The target is a DUF2442 domain-containing protein from Clostridia.

Target sequence: MIHMVPRPKEVKALEDYCLQVFFENGETKIYDMSALLEMPFYSKLKNKSLFNTVKVKDITLEWATGQDICPDELYNNSRSF

Starting antibody Fv, numbered sequentially along each chain: VH: QVQLVQSGAEVKKPGSSVKVSCKASGGTFSDYVISWVRQAPGQGLEWMGWIIPRDGKTNYAQKFQGRVIITADESSNTAYMELNSLKSEDTAVYYCAKDKVIKTVDGGLLYLWYFDIWGQGTMVTVSS VL: DIVLTQTPLSLPVSLGDQASISCRSSQSALDSFGRLMLHWYLQKPGQSPKLLIYKVFLLASGVPDRFSGSGSGTDFTLKISRVEAEDLGVYFCSQVNDDKLITFGAGTKLELK

Backbone model:
């Protein structure tokens, strides 16, 4: 069984560690990254300058310091507006 | 910056009503969520309810359901809290507070549900 | 309905002490969308409450880094590494449920011995 969630095509960093993500299927969703920032892998992204480096890379998002996010986590734990 | 300024202290008799105002300056009032929170002397904080001025939607704590009316006037950027059938145990400082709101790129709103700005408080004393 | 239990209710300290305040919730602080819905406010004597920590561990603007928040699930802690006089007051935890009903803990008074 293989599930393919929609890929991001554009991302904008918002205040309070939220991301507005534009997906290839036309959905626009908000991802709140705050819960991940306690994890060591993501913790340096508490620095807003680093957080704001987020960009689309391949099937997900990547920050300049090398962090990325699981595509399933990104899509399934974002919410629509 | 956003500020919330409340009306002055009030002394009321049991059985009467009080209406406290909360005027917002700065920002876009229709985008806010305004909560009312009270604190009896020497006691903790008690959330009463909130309003979204844009559409008038309200939510009330069950304890205050039927006694509290929260309204908003967009033309004056003012929220109001009216508490009816006052009792001596309603003696408290009444605060308004604003939830954090983020504008999204497409012009929508994201409410974050924590209070980033508080009014100065309004003392309401209920005594015979 | 969420029940928040703060301990201790009163915490006497000397300036320079480390302080630790607990907030225990009857329900997980993660909402149905994975957002952290537990926050801390400080009310200094004679003042309105002010946001101190949001989303469990994020410091509000202007809050010095001697403050920290931690916890997961239902158990949360606020710590002050070295108490200063300006830190005295009442600390409240707060949680918001999925229906956007708001609960405060009873408060912890941080005061001088």
């Amino acid at each position: 069984m293989i599930h393919m969630v929609p890929r991001p095509k554009e991302v904008k960093a918002l205040e309070d560690y939220c991301l507005q993500v534009f997906f290839e299927n036309g959905e626009t969703k908000i991802y709140d990254m705050s819960a991940l920032l306690e994890m060591p892998f993501y913790s340096k992204l508490k620095n807003k300058s680093l957080f704001n480096t987020v960009k689309v890379k391949d099937i997900t998002l990547e920050w300049a310091t090398g962090q990325d996010i699981c595509p399933d986590e990104l899509y399934n734990n974002s919410r629509s507006f | 910056q956003v500020q919330l300024v409340q009306s002055g202290a009030e002394v009321k008799k049991p059985g009467s009503s009080v209406k406290v105002s909360c005027k917002a300056s700065g920002g876009t009032f229709s985008d806010y969520v305004i909560s009312w929170v009270r604190q009896a002397p020497g006691q903790g904080l008690e959330w009463m309810g909130w309003i979204i001025p844009r559409d008038g939607k309200t939510n009330y704590a069950q304890k205050f359901q039927g006694r509290v009316i929260i309204t908003a006037d967009e033309s004056s950027n003012t929220a109001y809290m009216e508490l009816n059938s006052l009792k001596s145990e309603d003696t408290a400082v009444y605060y308004c507070a604003k939830d954090k709101v983020i504008k999204t790129v497409d012009g929508g709103l994201l409410y974050l549900w924590y209070f980033d700005i508080w009014g100065q408080g309004t003392m309401v004393t209920v005594s015979s | 309905d969420i029940v928040l239990t703060q301990t201790p209710l009163s915490l006497p300290v000397s300036l320079g002490d480390q302080a630790s305040i607990s907030c225990r919730s009857s329900q997980s602080a993660l909402d149905s969308f994975g957002r952290l819905m537990l926050h801390w406010y400080l009310q200094k004597p004679g003042q309105s409450p002010k946001l101190l920590i949001y989303k469990v561990f994020l410091l509000a603007s202007g809050v010095p880094d001697r403050f920290s928040g931690s916890g997961s699930g239902t158990d949360f802690t606020l710590k002050i590494s070295r108490v200063e006089a300006e830190d005295l007051g009442v600390y409240f935890c707060s949680q918001v449920n999925d229906d956007k009903l708001i609960t405060f803990g009873a408060g912890t008074k941080l005061e001088l011995k």

All structures and binding effects here are computer predictions, not measurements.

Q: VL R35, in CDR-L1, lies against target D32 and R79. Is the VL R35I design predicted to hold the target more tightly?

A: Seemingly yes, by a wide margin, and it becomes the incumbent. Isoleucine keeps the contact with target D32 and leaves R79. Removing a positive charge beside that arginine probably relieves repulsion, outweighing the hydrogen bonds to target D16 that VL Y54 and K55 lose.

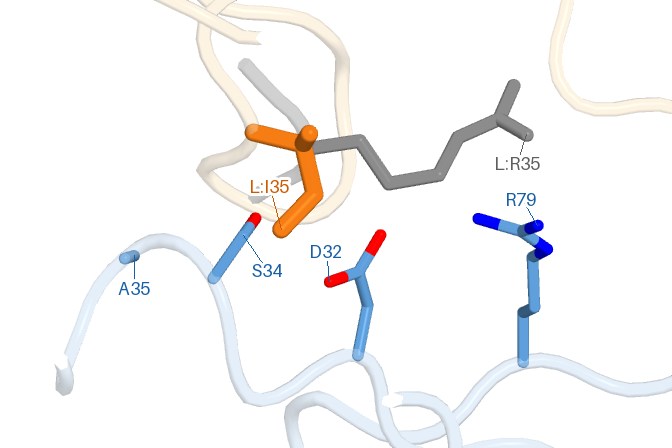
VL R35I near target D32 and R79, with the old side chain gray, the new one orange and target residues blue. Only one of the repeated predictions is pictured each time, with dashes for its possible hydrogen bonds; some don't hold up in repeat predictions, and the text doesn't count them.

Q: In CDR-H3, VH I102 touches target L14 and E15, VH D106 hydrogen-bonds to target Q20 and touches F81, and VH Y114 hydrogen-bonds to target D16. Could you tell me whether VH I102F + D106Y + Y114R improves predicted affinity?

A: No, it drops sharply. The design cannot be placed reliably on the target, so contacts offer no explanation and no single swap can be blamed.

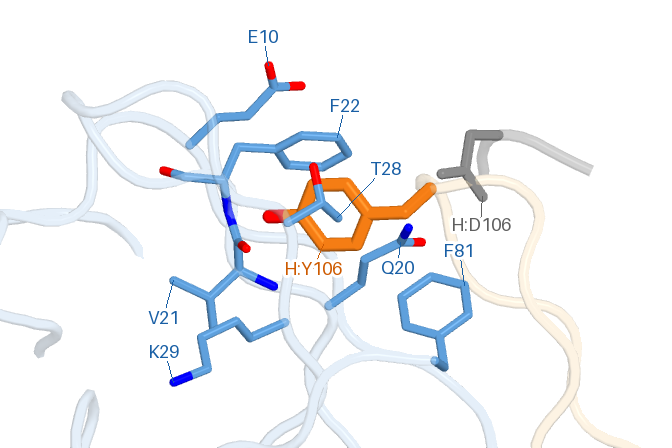
VH D106Y, overlaid on the incumbent's pose near target Q20 and F81.

Q: VH V101 has no lasting target contact, VH Y114 hydrogen-bonds to target D16, and VL G34 grazes target A35. Does VH V101W + VH Y114N + VL G34M retain, exceed or fall short of the incumbent's predicted binding?

A: It falls far short. Neither new VH residue engages the target, and the methionine only brushes target R79. Target D16 gains other partners but loses VH Y114 and L112, which may contribute.

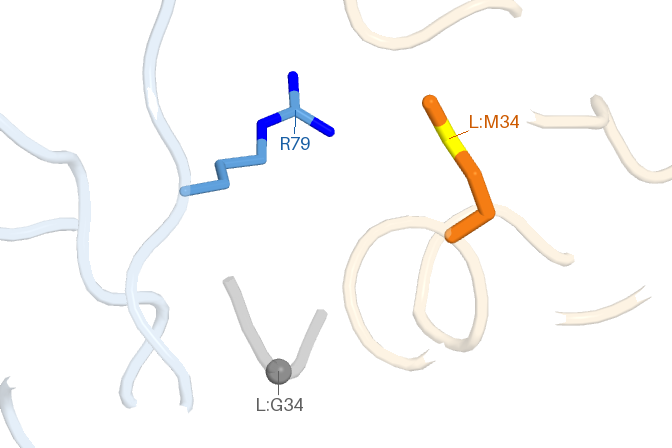
VL G34M near target R79, with the incumbent overlaid on the new pose.

Q: VH L110, in CDR-H3, rests on target C18 and I30. Does VH L110F tighten the modelled grip?

A: Seemingly not; it stays similar, and leucine remains. Phenylalanine keeps both contacts and reaches target R79, which also forms a salt bridge with VL D31. There appears to be room for a ring, though no clear reward for this one.

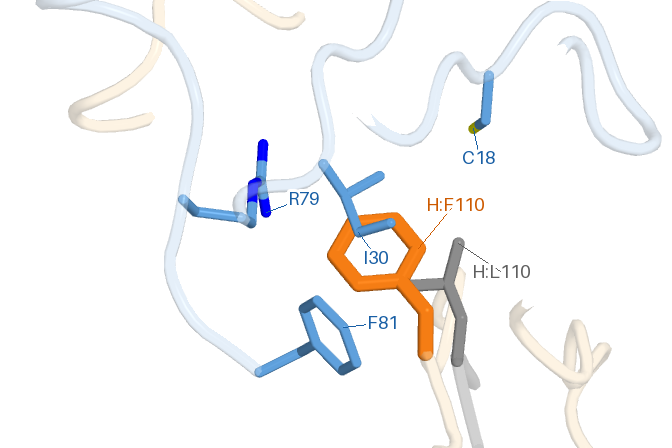
VH L110F among target C18, I30, R79 and F81.

Q: VL I35 sits against target D32. Would VL I35N improve predicted affinity?

A: No, it drops steeply. Asparagine is similar in size but polar, and hardly reaches target D32. Since arginine also fares poorly, this position seems to benefit from nonpolar packing as well as the absence of positive charge.

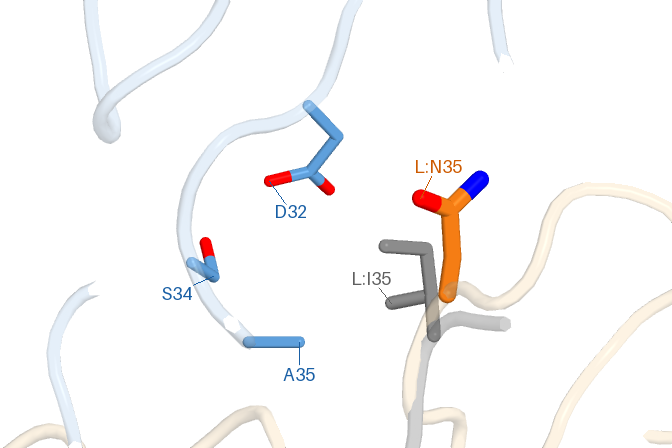
VL I35N beside target D32, S34 and A35.

Q: VH K103, in CDR-H3, only skims target L14. How does VH K103I compare with the incumbent in computed binding?

A: It roughly matches it and is not adopted. Isoleucine finds no stable contact, suggesting that this side chain matters little. The salt bridge between VL D31 and target R79 appears again without clear benefit.

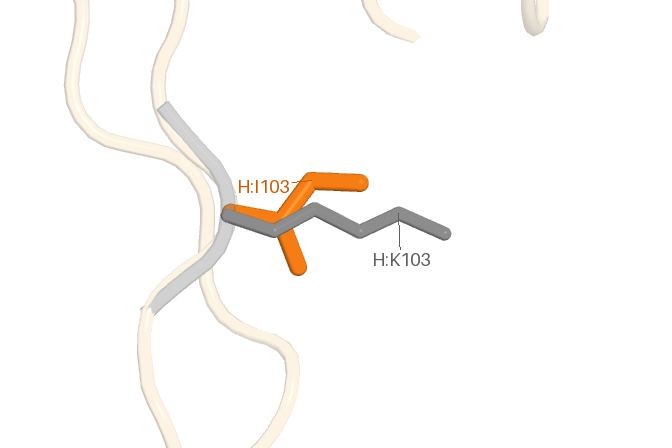
VH K103I, with no target residue close enough to draw.

Q: VH G108 grazes target F81, VL G34 grazes target A35, and VL I35 touches target D32. Is VH G108W + VL G34M + VL I35N expected to hold on more tightly?

A: Seemingly not; its grip loosens greatly. Tryptophan meets target F81, methionine meets target N77 and asparagine touches target D32, while VH T104 loses target F81. VL I35N is costly alone and could account for the decline despite the added contacts.

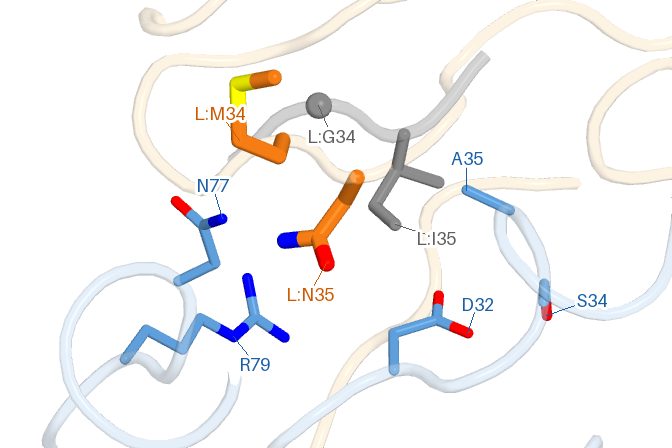
VL I35N + G34M near target D32, A35 and N77.

Q: VL F33, in CDR-L1, lies along target S78 and R79. Can you say whether VL F33T raises predicted affinity?

A: No, affinity drops. Threonine keeps target R79 but loses S78, probably because a short side chain cannot cover this loop as a broad ring does.

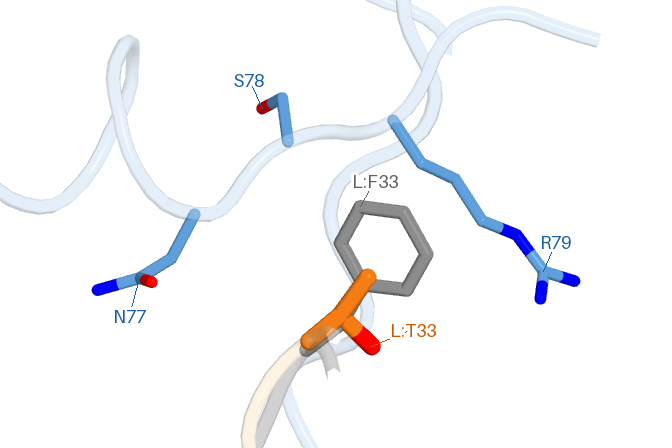
VL F33T beside target N77, S78 and R79.

Q: VH K100, in CDR-H3, forms a salt bridge with target E15, VL I35 touches target D32, and VL M37 has no regular target partner. Does VH K100R + VL I35R + VL M37L match, beat or trail the incumbent's modelled binding?

A: It trails. VH R100 bridges to both target E15 and D16, and VL L37 stays out of contact. VL R35 puts positive charge back beside target R79, the likeliest cause of the loss.

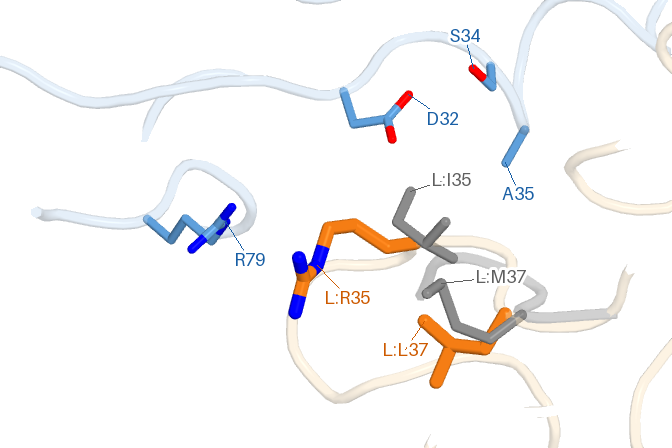
VL I35R + M37L, with target D32 and R79.

Q: VH V105, in CDR-H3, nestles against target K12, Q20 and F22, with a backbone hydrogen bond to Q20. VL K55, in CDR-L2, forms a salt bridge with target D32 and touches S34. Does VH V105Y + VL K55T give a firmer predicted hold?

A: Seemingly not; the hold is far weaker, and no dependable bound arrangement emerges. Tyrosine may crowd the valine's site, and threonine cannot form the salt bridge, but their effects cannot be separated.

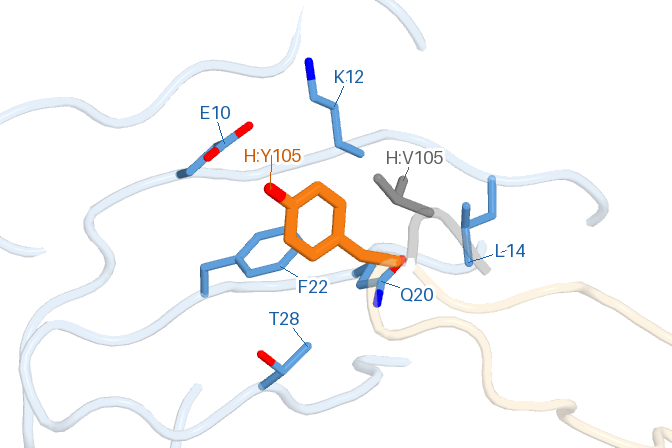
VH V105Y, overlaid on the incumbent's pose near target K12, Q20 and F22.

Q: VH I102 leans on target L14 and E15. Could you tell me whether VH I102N improves computed affinity?

A: No, it declines. Asparagine touches target E15 and hydrogen-bonds to its backbone, but gives up L14. The new bond apparently does not repay the lost hydrophobic contact.

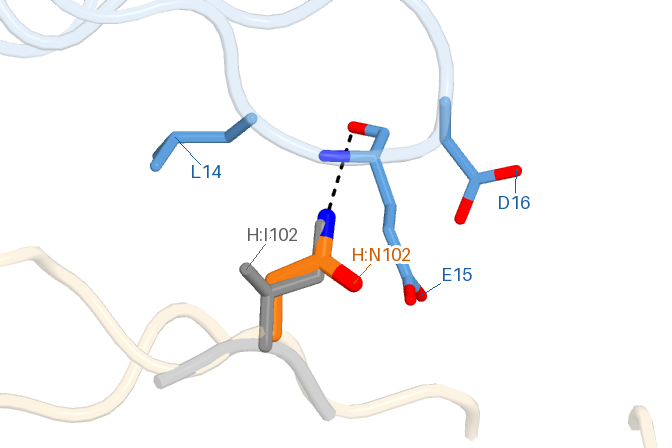
VH I102N beside target L14, E15 and D16.

Q: VL K55 pairs with target D32 and touches S34, while nearby VL F57 rests on target E38. Does VL K55Y + F57R retain, exceed or fall short of the incumbent's predicted binding?

A: It falls far short, with no trustworthy pose from which to read contacts. Both designs that replace VL K55 fare badly, hinting that its salt bridge matters, although each carries another swap.

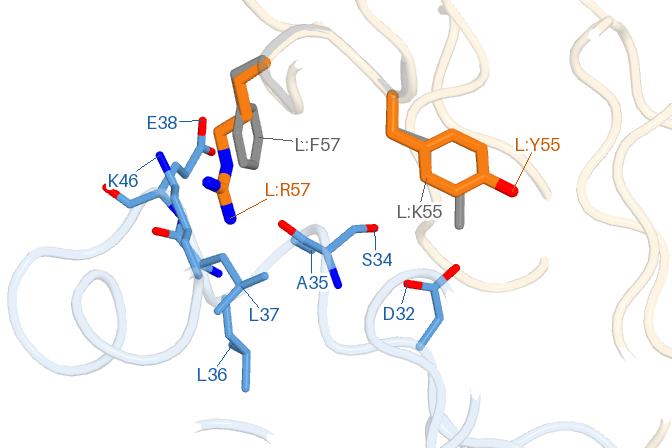
VL K55Y + F57R, overlaid on the incumbent's pose near target D32, S34 and E38.

Q: VH V101, in CDR-H3, makes no sustained contact with the target. Does VH V101I strengthen the modelled grip?

A: Seemingly not; it stays similar, and valine remains. Isoleucine does not engage the target either, so its extra carbon presumably has nothing to contribute.

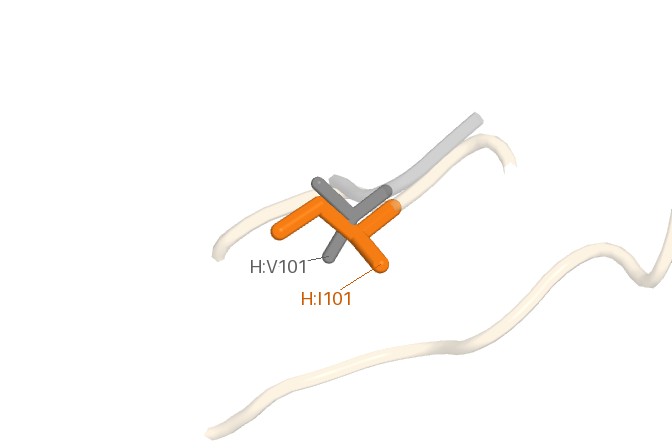
VH V101I, with no target residue near enough to show.

Q: VH I102 contacts target L14 and E15. Would VH I102V improve predicted affinity?

A: No, affinity is about steady, and the incumbent stands. Valine keeps both contacts, though VH V105 loses target F22. Set beside the asparagine result, this suggests that nonpolar character matters more here than exact length.

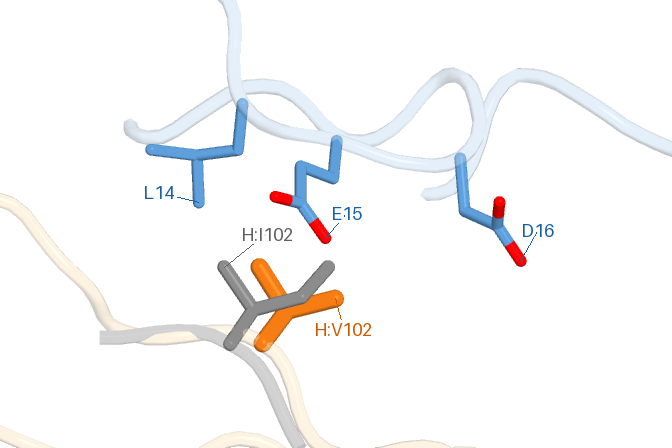
VH I102V beside target L14, E15 and D16.

Q: VH L110 touches target C18 and I30, VL F33 covers target S78 and R79, and VL I35 meets target D32. Where does VH L110Y + VL F33Y + VL I35R stand against the incumbent in computed binding?

A: Far below it. VH Y110 contacts target I30 and R79, and VL Y33 keeps the old ring's partners. VL R35 again brings like charges together at target R79, making it the leading suspect, though the tyrosines may share the blame.

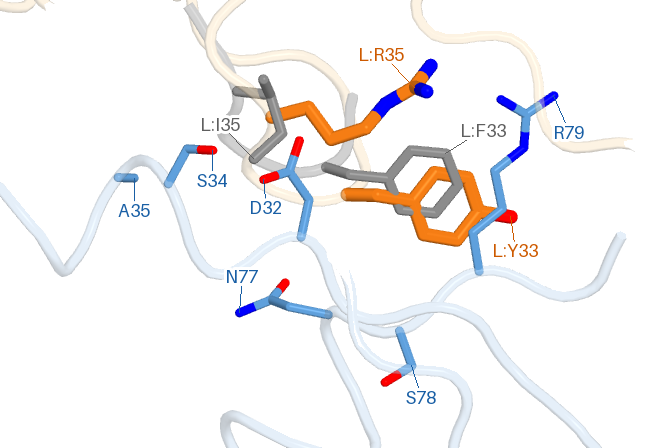
VL F33Y + I35R near target D32, S78 and R79.

Q: VH K100 pairs with target E15, and VH L110 rests on target C18 and I30. Is VH K100R + L110Y predicted to hold the target more tightly?

A: Seemingly yes, and both swaps join VL R35I in the incumbent. Arginine's broad charged tip spans target E15 and D16. Tyrosine keeps the leucine's contacts, adds target R79 and F81, and hydrogen-bonds to R79, as a phenylalanine side chain cannot. VL D31 also pairs with target R79, and VH I102 reaches target C18.

Neither swap is tested alone, so the credit belongs to the pair. Each appears earlier in a losing design containing VL I35R, which may have masked a benefit.

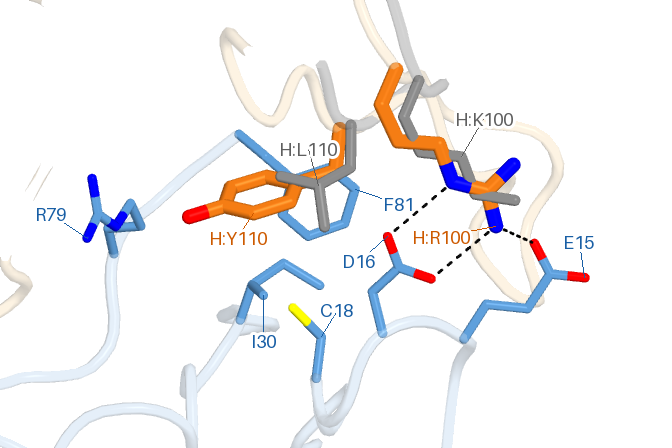
VH K100R + L110Y with target E15, D16, I30, R79 and F81.

Q: Framework residue VL Y54 touches target D16, VL F57 touches target E38, and VL D99, in CDR-L3, has no consistent target contact. Can you say whether VL Y54F + F57W + D99N improves predicted affinity?

A: Yes, affinity improves, and all three swaps enter the incumbent. VL F54 touches target D16 and Y17. VL W57 covers target S34, A35 and E38 and hydrogen-bonds to the S34 backbone, while neighbouring VL L58 gains target L37 and K46. VL N99 remains out of contact. Tryptophan's larger ring and NH donor plausibly suit this helical patch, but no design isolates that swap.

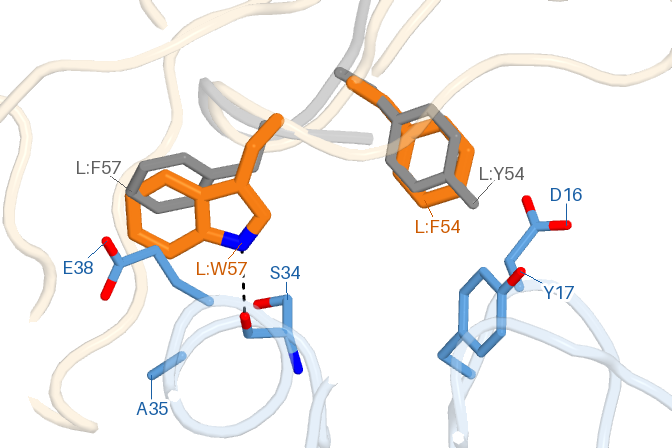
VL Y54F + F57W with target D16, Y17, S34, A35 and E38.

Q: VH Y110 touches target I30, R79 and F81 and hydrogen-bonds to R79. VL D31 forms a salt bridge with that arginine, and VL F33 lies along target N77, S78 and R79. Does VH Y110F + VL D31R + VL F33I retain, exceed or fall short of the incumbent's modelled binding?

A: It falls far short. VH F110 keeps only target I30, VL R31 has no settled partner, and VL I33 merely brushes target R79. Stripping that arginine of its hydrogen bond, countercharge and aromatic cover together probably explains the loss.

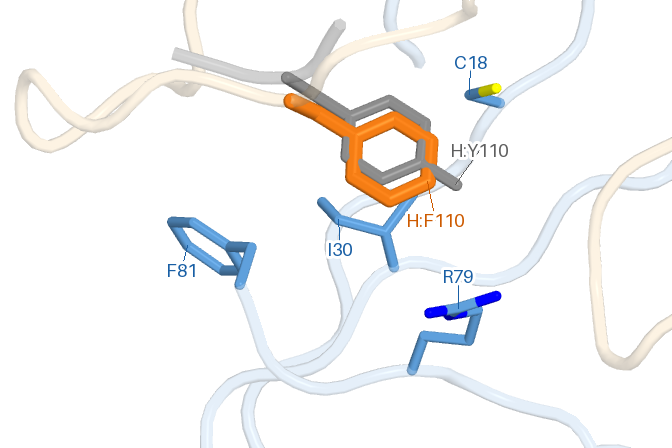
VH Y110F near target C18, I30, R79 and F81.

The best design overall carries VH K100R + L110Y and VL R35I + Y54F + F57W + D99N. It is predicted to bind far better than the starting antibody, and its interface is modelled with confidence.

Final sequence: VH: QVQLVQSGAEVKKPGSSVKVSCKASGGTFSDYVISWVRQAPGQGLEWMGWIIPRDGKTNYAQKFQGRVIITADESSNTAYMELNSLKSEDTAVYYCAKDRVIKTVDGGLYYLWYFDIWGQGTMVTVSS VL: DIVLTQTPLSLPVSLGDQASISCRSSQSALDSFGILMLHWYLQKPGQSPKLLIFKVWLLASGVPDRFSGSGSGTDFTLKISRVEAEDLGVYFCSQVNDNKLITFGAGTKLELK

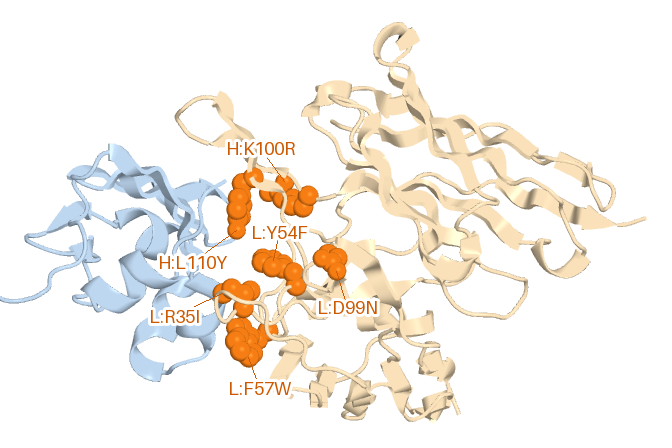
The final complex, with the target pale blue, the binder pale orange and side chains that differ from the start as orange spheres.

The predictions favor a binder that accommodates target R79. That means nonpolar isoleucine at VL 35, the clearest single gain, and an aromatic ring at VL 33. Combined swaps also support tyrosine at VH 110 and aspartate at VL 31. The target's acidic residues appear to suit positive partners: arginine at VH 100 for target E15 and D16, and lysine at VL 55 for target D32, with VH Y114 adding a hydrogen bond to target D16.

Along the target's strands, the favored design keeps compact hydrophobic side chains, with isoleucine or valine serving at VH 102 and valine at VH 105. Around target Y17 and the nearby helices it uses VL F54, W57 and L58, whose separate contributions are unknown.

The predictions argue against arginine at VL 35, asparagine at VL 35 or VH 102, and a small side chain at VL 33. Swaps at VH 101 and 103, which scarcely meet the target, show no benefit.